The target is a putative metal-dependent phosphohydrolase from an Acidobacteriota bacterium.

Target sequence: MPEHILLKRGPLTDEEWAIMKQHPIVGERICSPLKSFRLVLPVIRHHHEKMDGSGYPDGLKGEQIPITVRILQIVDIYDALTTERPYRKALPPEEAFSIMRAEAERGWWDASVLDEFEAMVLGYTLLQPARSGRE

Starting binder sequence: SLSRSEYRAYAEYDRLAGLADALDEASEGVLPYLSPEKRRRFEAALREFRRERPEPGRPPKDVEDALRKTAAMDRVLFTFVDRIEKILQ

Backbone model:
């Protein structure tokens, strides 16, 4: 992943989103493995932060959480919910987003990032994110 | 069938297991680029990470097991990242 995307704190462009969707942790293909690894570690460290500040290890709140972390959280849990396993069936995308939306309403995820991700997955425009993923 | 909260518990385990696998693979790629002293310290941390994490490829037996393995994975991931950040300073 390009260094500027990894450390960016504002909204991502569509191209940056495409890069993040492939492998948000794996920046080593762009730089030397060591340099790339050093840039990825903060993303992994803050993976458990929540928008309401109730997460760990640092208790980051809102925009203190790097945008790449906020995107990773959403992409990873969506993938986990929608990938079939021997011990559980994959959920349909609508049901996965219903669960994730409820969690965002509790203050866990970035709702704007979730709106963008849902629109990309389902083919909606970004202009109407609040209505996407309704049951 | 599973409730929504049960699906979410299993999904959380899967998410962290995937992160642990990705971090393990990335760690192997870094080793040749470290000084001998840092490499030895990093390899020790990596061995501990591999030993302490819930066994890869073993599905949770039930929801309680998924929650337990998720908590264990969280601790192991955080401990490992903290250690290697200090080694790579």
């Amino acid at each position: 992943m390009p260094e500027h995307i990894l450390l960016k704190r504002g909204p991502l462009t569509d191209e940056e989103w495409a890069i993040m969707k492939q492998h948000p942790i794996v920046g080593e293909r762009i730089c030397s493995p060591l340099k790339s690894f050093r840039l990825v570690l903060p993303v992994i460290r803050h993976h458990h932060e929540k928008m309401d500040g109730s997460g760990y290890p640092d208790g980051l709140k809102g925009e203190q959480i790097p945008i790449t972390v906020r995107i990773l959280q959403i992409v990873d849990i969506y993938d986990a919910l929608t990938t079939e396993r021997p011990y559980r069936k994959a959920l349909p995308p609508e049901e996965a987003f219903s669960i994730m939306r409820a969690e965002a309403e509790r203050g866990w995820w970035d709702a704007s990032v979730l709106d963008e991700f849902e629109a990309m997955v389902l083919g909606y425009t970004l202009l109407q994110p609040a209505r996407s993923g309704r049951e | 069938s599973l409730s929504r909260s049960e699906y979410r518990a299993y999904a959380e385990y899967d998410r962290l297991a995937g992160l642990a696998d990705a971090l393990d693979e990335a760690s192997e790629g870094v080793l040749p680029y470290l000084s001998p002293e840092k490499r030895r310290r990093f390899e020790a941390a990596l061995r501990e990470f591999r030993r302490e994490r819930p066994e890869p490829g073993r599905p949770p037996k039930d929801v309680e097991d998924a929650l337990r393995k998720t908590a264990a994975m969280d601790r192991v991931l955080f401990t490992f990242v903290d250690r290697i950040e200090k080694i790579l300073q």

All structures and outcomes here are computed rather than measured, so every statement about binding is a prediction drawn from a modeled interface.

Round 1 introduces p.Tyr10Glu, p.Asp14Tyr and p.Asp74Met into the binder, and the variant ranks far worse than its parent, the starting design. It cannot be placed reliably on the target. In the parent, Tyr10 and Asp14 on the first helix engage the target loop carrying Arg85, Tyr87 and Arg88, while Asp74 on the third helix hydrogen-bonds to target His48 and Tyr56. Removing both carboxylates plausibly costs polar anchors, although no replacement can be blamed individually.

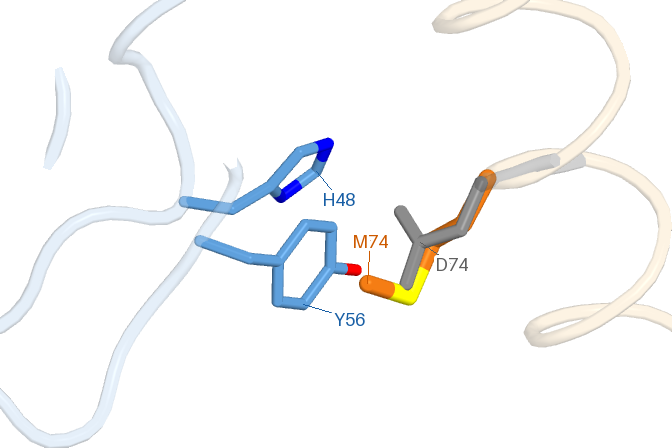
The p.Asp74Met replacement near target His48 and Tyr56, with the variant laid onto the parent's pose and the old side chain in gray, the new one in orange and target residues in blue. Here and below, any dashes link polar atoms that lie close in one sampled model; the text goes by what most predictions agree on, which may be fewer bonds.

Round 2 tests p.Leu2Phe, which ranks level with the parent and is not kept. Leu2, in the binder's N-terminal loop, only grazes target Tyr87 and Arg88, whereas the larger phenylalanine rests against Arg88. Distant contacts with target Leu34 lapse, and the added bulk brings no net benefit.

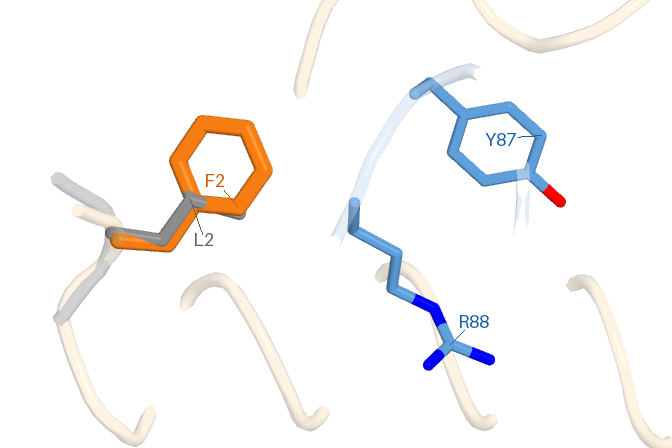
The p.Leu2Phe replacement with target Tyr87 and Arg88.

In round 3, p.Arg8Leu, p.Arg15Tyr and p.Asp74Pro together underperform by a wide margin in silico. No trustworthy complex emerges. On the parent's first helix, Arg8 forms a salt bridge with target Glu103 and Arg15 lies against target Asp76 and Ile77, so the variant withdraws positive charge from an acidic region. Proline also cannot reproduce the hydrogen bonds of Asp74 and may distort the third helix.

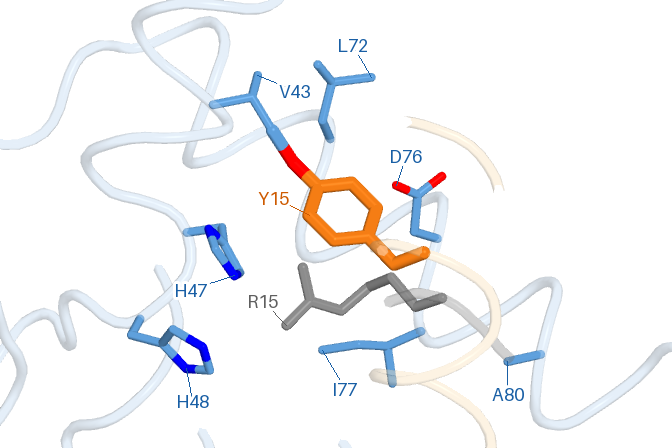
The p.Arg15Tyr replacement among target residues including His47, Asp76 and Ile77.

Round 4 combines p.Asp14Tyr, p.Leu23Trp and p.Asp74Glu, and is predicted to weaken binding greatly. The binding mode is again uncertain. Leu23 on the parent's first helix fits against target Phe37 and Ile44, where tryptophan may be too large. Glutamate preserves the charge at binder position 74, but the simultaneous loss of Asp14 prevents any judgment of it alone.

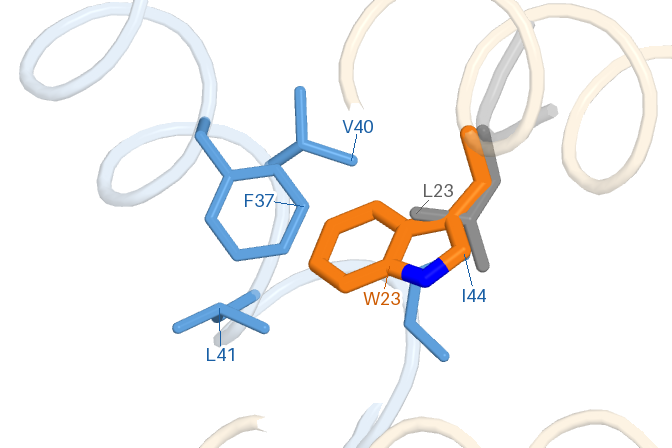
The p.Leu23Trp replacement with target Phe37, Val40, Leu41 and Ile44.

With p.Val30Tyr and p.Phe78Gln, round 5 leaves the ranking essentially unchanged, and the parent stays. On the first helix, Val30 contacts target Leu34 and Phe37, while tyrosine retains only Phe37. On the third, Phe78 covers target Arg45 and Pro57, while glutamine retains only Pro57. Both positions appear tolerant, unless the replacements offset each other.

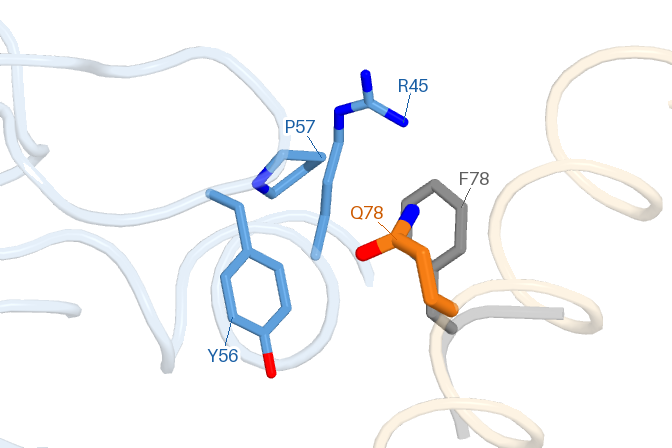
The p.Phe78Gln replacement with target Arg45, Tyr56 and Pro57.

The p.Arg4His replacement of round 6 performs on a par with the parent in silico and is set aside. At the start of the binder's first helix, histidine keeps the arginine's contact with target Ile99 but loses its hydrogen bond to target Ser98. That bond therefore seems dispensable.

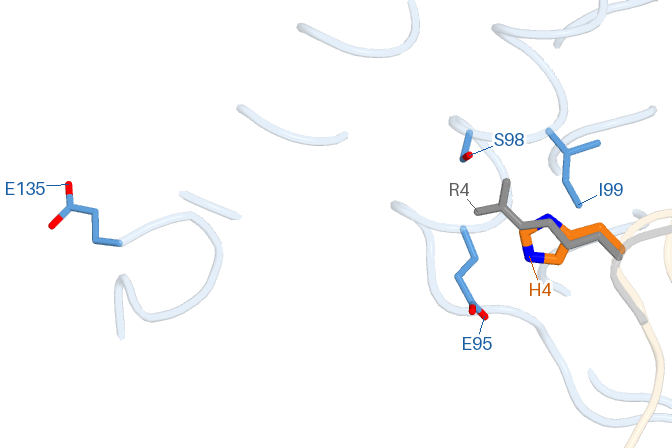
The p.Arg4His replacement with target Glu95, Ser98, Ile99 and Glu135.

Round 7 brings p.Tyr10Phe, p.Arg15Leu and p.Phe78Trp, and the variant ranks worse. The binder shifts on the target. Phe10 meets target Arg85 instead of Tyr87 and Arg88, Leu15 settles against target His47, Leu72 and Asp76, and Trp78 keeps the old partners, target Arg45 and Pro57. Meanwhile, binder Arg8 loses its packing with target Ile77 and Glu103, and binder Arg4 approaches the like-charged target Arg106. The displacement may cost more than the new contacts return.

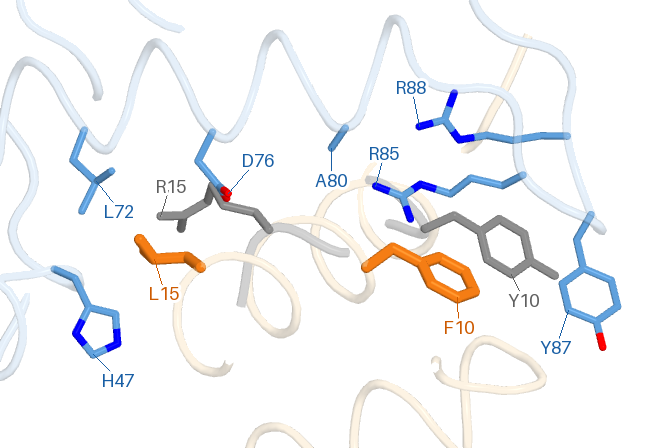
The p.Arg15Leu and p.Tyr10Phe replacements with target residues including His47, Asp76, Arg85 and Tyr87.

In round 8, p.Phe42Arg and p.Ile84His are predicted to weaken binding severely. The model finds no dependable placement. In the parent, Phe42 on the second helix and Ile84 on the third both touch target Phe37, and Ile84 also reaches target Leu41. Charged or polar side chains probably suit this hydrophobic patch poorly, and they may also disturb packing between the binder's helices.

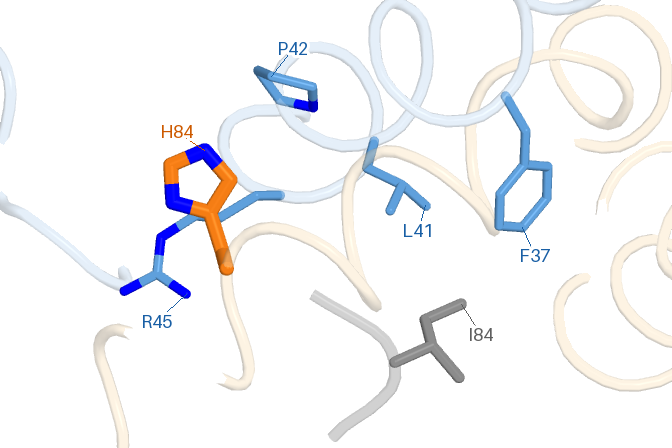
The p.Ile84His replacement near target Phe37, Leu41, Pro42 and Arg45, with the variant laid onto the parent's pose.

Round 9 makes p.Asp14Glu, p.Gly29Ile and p.Pro59Phe, which jointly underperform in silico. Glu14 preserves the salt bridges to target Arg85 and Arg88 and the hydrogen bond to target Tyr87, but no longer nestles against that ring. Ile29 only skims target Pro33, as glycine did, and Phe59 takes over proline's contact with Tyr87 from a binder loop. Longer side chains may fit less well around Tyr87, although these modest changes do not establish a cause.

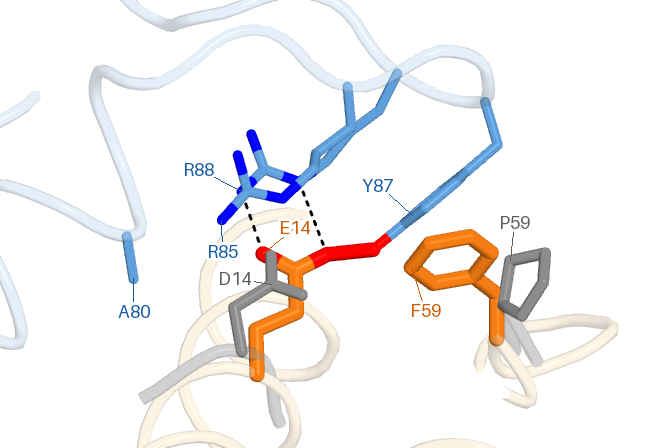
The p.Asp14Glu and p.Pro59Phe replacements with target Ala80, Arg85, Tyr87 and Arg88.

The round 10 variant, carrying p.Tyr7Leu, p.Asp14Leu and p.Leu16Phe, ranks far below the parent. Its position on the target is unresolved. Along the parent's first helix, Tyr7 leans on target Arg88 and Leu91, and Leu16 on target His47 and His48. Either replacement there could contribute, but the variant shares the loss of the Asp14 charge with rounds 1 and 4.

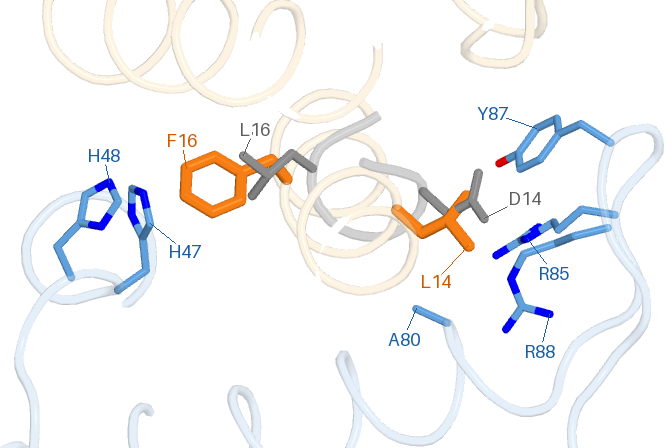
The p.Asp14Leu and p.Leu16Phe replacements with target residues including His47, His48, Arg85 and Arg88.

Round 11 tests p.Tyr7His alone, and it outperforms the parent in silico. Histidine keeps the contact with target Leu91 and gives up the one with target Arg88, while binder Leu16 loses touch with target His48. A smaller ring may sit more comfortably beside this target loop, but the contacts themselves do not explain the gain. This variant becomes the parent.

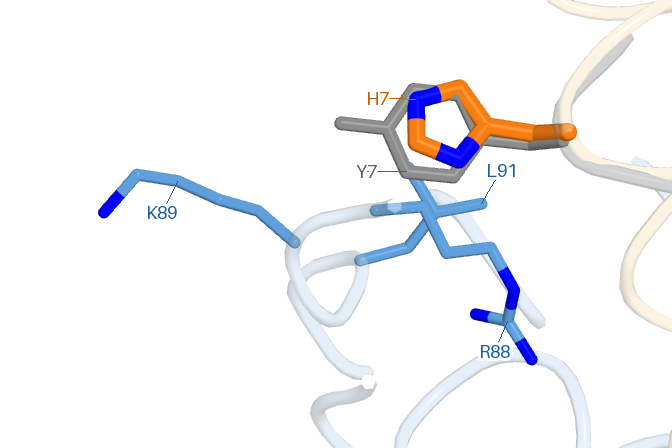
The p.Tyr7His replacement with target Arg88, Lys89 and Leu91.

In round 12, p.Phe42Leu and p.Val81Leu are predicted to strengthen binding. Binder Leu42 no longer reaches target Phe37. On the third helix, however, Val81 touched only target Ile44, whereas leucine spans target Leu41, Ile44 and Arg45. Binder Leu19 also gains target Ile44, although the salt bridge from binder Asp82 to target Arg45 disappears. Fuller coverage of the hydrophobic surface is a plausible explanation, but neither replacement is tested alone. Both are carried forward.

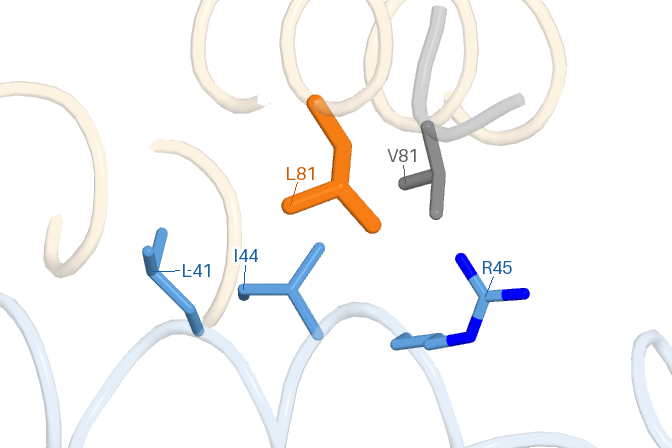
The p.Val81Leu replacement with target Leu41, Ile44 and Arg45.

Round 13 introduces p.Tyr10Arg, which ranks worse than the new parent. Arginine lies against target Tyr87 and Arg88 as tyrosine did, but binder Asp14 loses its packing with Tyr87. A positive charge is probably unwelcome beside this arginine-rich target loop, and a flexible chain may support the neighboring contacts less well than the tyrosine ring.

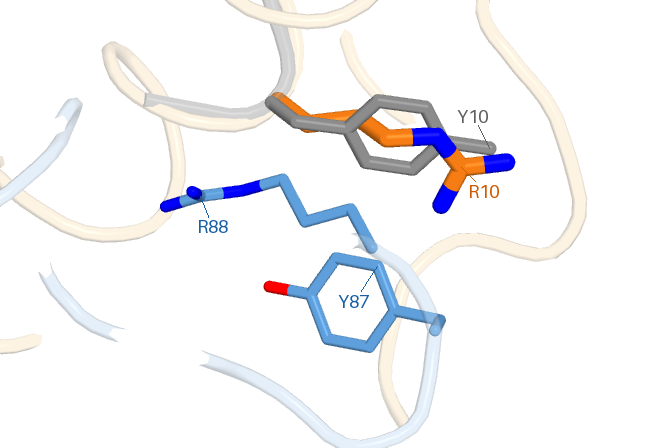
The p.Tyr10Arg replacement with target Tyr87 and Arg88.

Round 14 pairs p.Asp14Leu with p.Leu19Val, and the variant underperforms heavily in silico. Leu14 still touches target Arg85 and Tyr87, but the salt bridges to target Arg85 and Arg88 and the hydrogen bond to Tyr87 are gone. Val19, further along the first helix, retains target Ile44 and His47. The lost carboxylate is thus the likelier cause, suggesting that packing cannot substitute for charge pairing here.

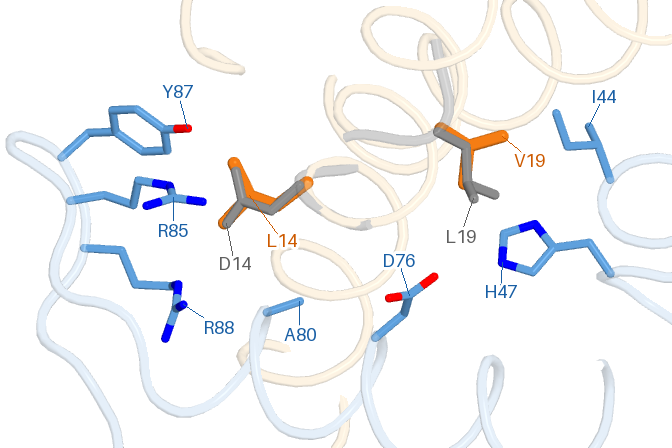
The p.Asp14Leu and p.Leu19Val replacements with target residues including Ile44, His47, Arg85, Tyr87 and Arg88.

The round 15 replacements, p.Glu25Ala, p.Lys61Glu and p.Leu77Met, make no appreciable difference to predicted binding and are not retained. Binder positions 25 and 61 have no lasting contact with the target before or after. On the third helix, methionine meets target Ile44 just as leucine did, consistent with an equivalent hydrophobic exchange.

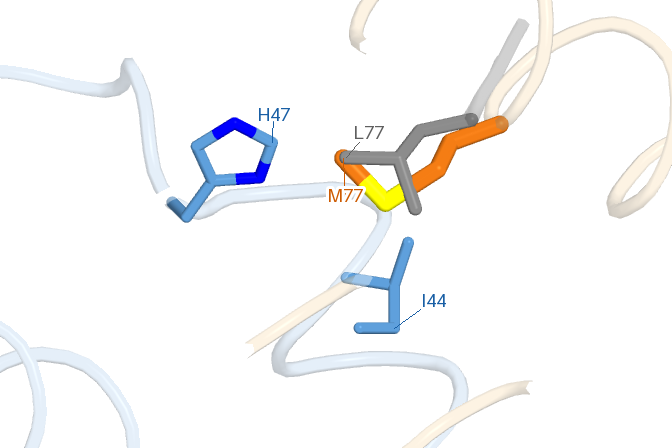
The p.Leu77Met replacement with target Ile44 and His47.

In round 16, p.Leu16Asn ranks alongside the parent, which is kept. Leu16 by now only brushes target His47, whereas asparagine hydrogen-bonds to target His47 and His48. Elsewhere, binder Asp82 replaces Glu85 as the salt-bridge partner of target Arg45, and binder Leu19 loses target Ile44. The new hydrogen bonds may merely repay that loss and the cost of shedding water from polar groups.

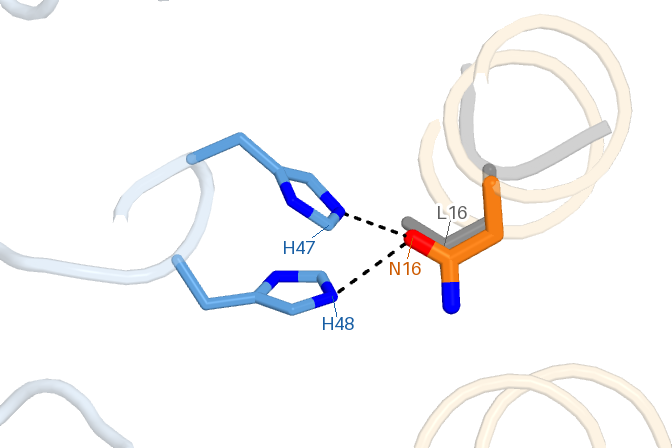
The p.Leu16Asn replacement with target His47 and His48.

Round 17 applies p.His7Arg and p.Pro59Leu, a combination predicted to weaken binding. Arg7 keeps the contact with target Leu91, and Leu59 touches target Pro86 as well as Tyr87, so the contacts offer no clear explanation. Possible causes are the added positive charge near target Arg88 and Lys89 or, as in round 9, a larger side chain in the binder loop.

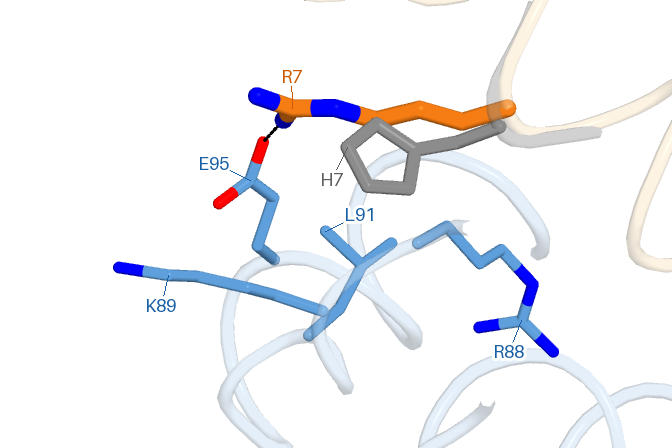
The p.His7Arg replacement with target Arg88, Lys89, Leu91 and Glu95.

Round 18 tests p.Thr70Ser, with a neutral result in silico, and the parent is unchanged. Neither side chain at this third-helix position engages the target consistently, so removing a methyl group has little to act on.

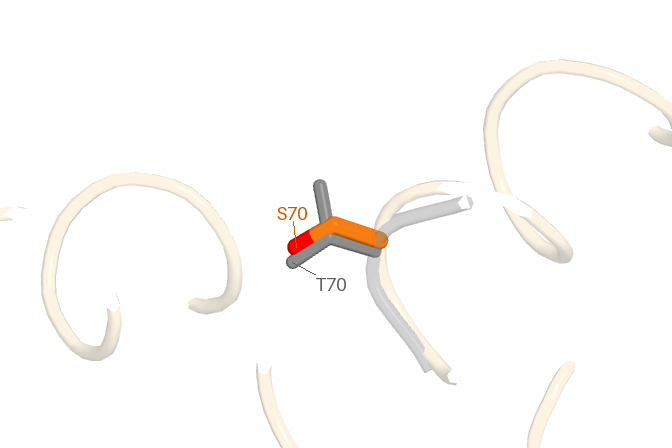
The p.Thr70Ser replacement, with no target residue near enough to be drawn.

Round 19 combines p.Pro59Gly, p.Thr70Ser and p.Phe78Tyr, and the variant outperforms the parent in silico. Tyr78 keeps the ring's contacts with target Arg45, His48, Tyr56 and Pro57, loses target His47, and adds a hydrogen bond to the Arg45 backbone. Binder Arg15 gains a hydrogen bond to His47, while Gly59 largely withdraws from target Tyr87. Ser70 remains away from the target and was neutral alone, so the gain probably comes from Tyr78, Gly59 or both. All three replacements are kept.

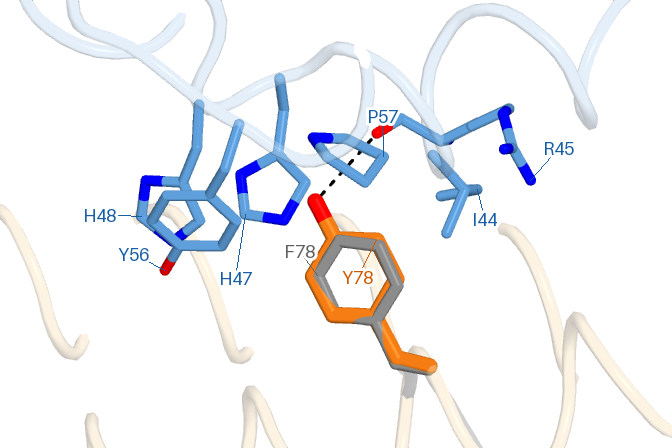
The p.Phe78Tyr replacement with target residues including Arg45, His48, Tyr56 and Pro57.

This variant is the best design overall, ranking far better than the start with a confidently predicted interface. It carries p.Tyr7His, p.Phe42Leu, p.Pro59Gly, p.Thr70Ser, p.Phe78Tyr and p.Val81Leu.

Final binder sequence: SLSRSEHRAYAEYDRLAGLADALDEASEGVLPYLSPEKRRRLEAALREFRRERPEPGRGPKDVEDALRKSAAMDRVLYTFLDRIEKILQ

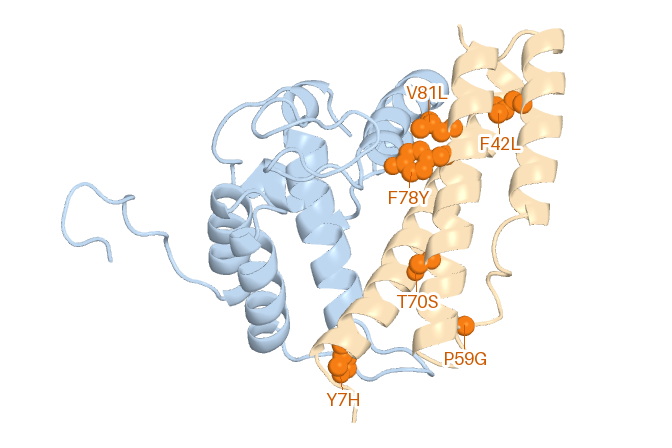
The whole final complex, with the target in pale blue, the binder in pale orange and side chains that differ from the start as orange spheres.

The predictions favor a binder whose first and third helices match polar anchors to a hydrophobic patch. The clearest preference is for aspartate at binder position 14, facing target Arg85, Tyr87 and Arg88. Every variant that removes this charge ranks far worse, and the one with glutamate ranks worse, though each carries other replacements. Beside the same target loop, tyrosine is preferred to arginine at binder position 10, and histidine to tyrosine at position 7.

On the target's other polar surfaces, the best design retains Arg8 against target Glu103, Arg15 against target His47 and Asp76, and Asp74 against target His47, His48 and Tyr56, although none is tested in isolation. Binder Tyr78 suits the site around target Arg45 and Pro57 by combining a ring with a hydrogen-bonding hydroxyl. The patch formed by target Phe37, Leu41 and Ile44 appears to want medium-sized aliphatic side chains, supplied by binder Leu19, Leu23, Leu81 and Ile84.

The predictions argue against added positive charge near target Arg88 and, from combined replacements only, against polar side chains at binder positions 42 and 84 or larger ones at positions 23 and 59. Extra contacts alone, such as those from Phe2 or Asn16 in the binder, do not ensure stronger predicted binding.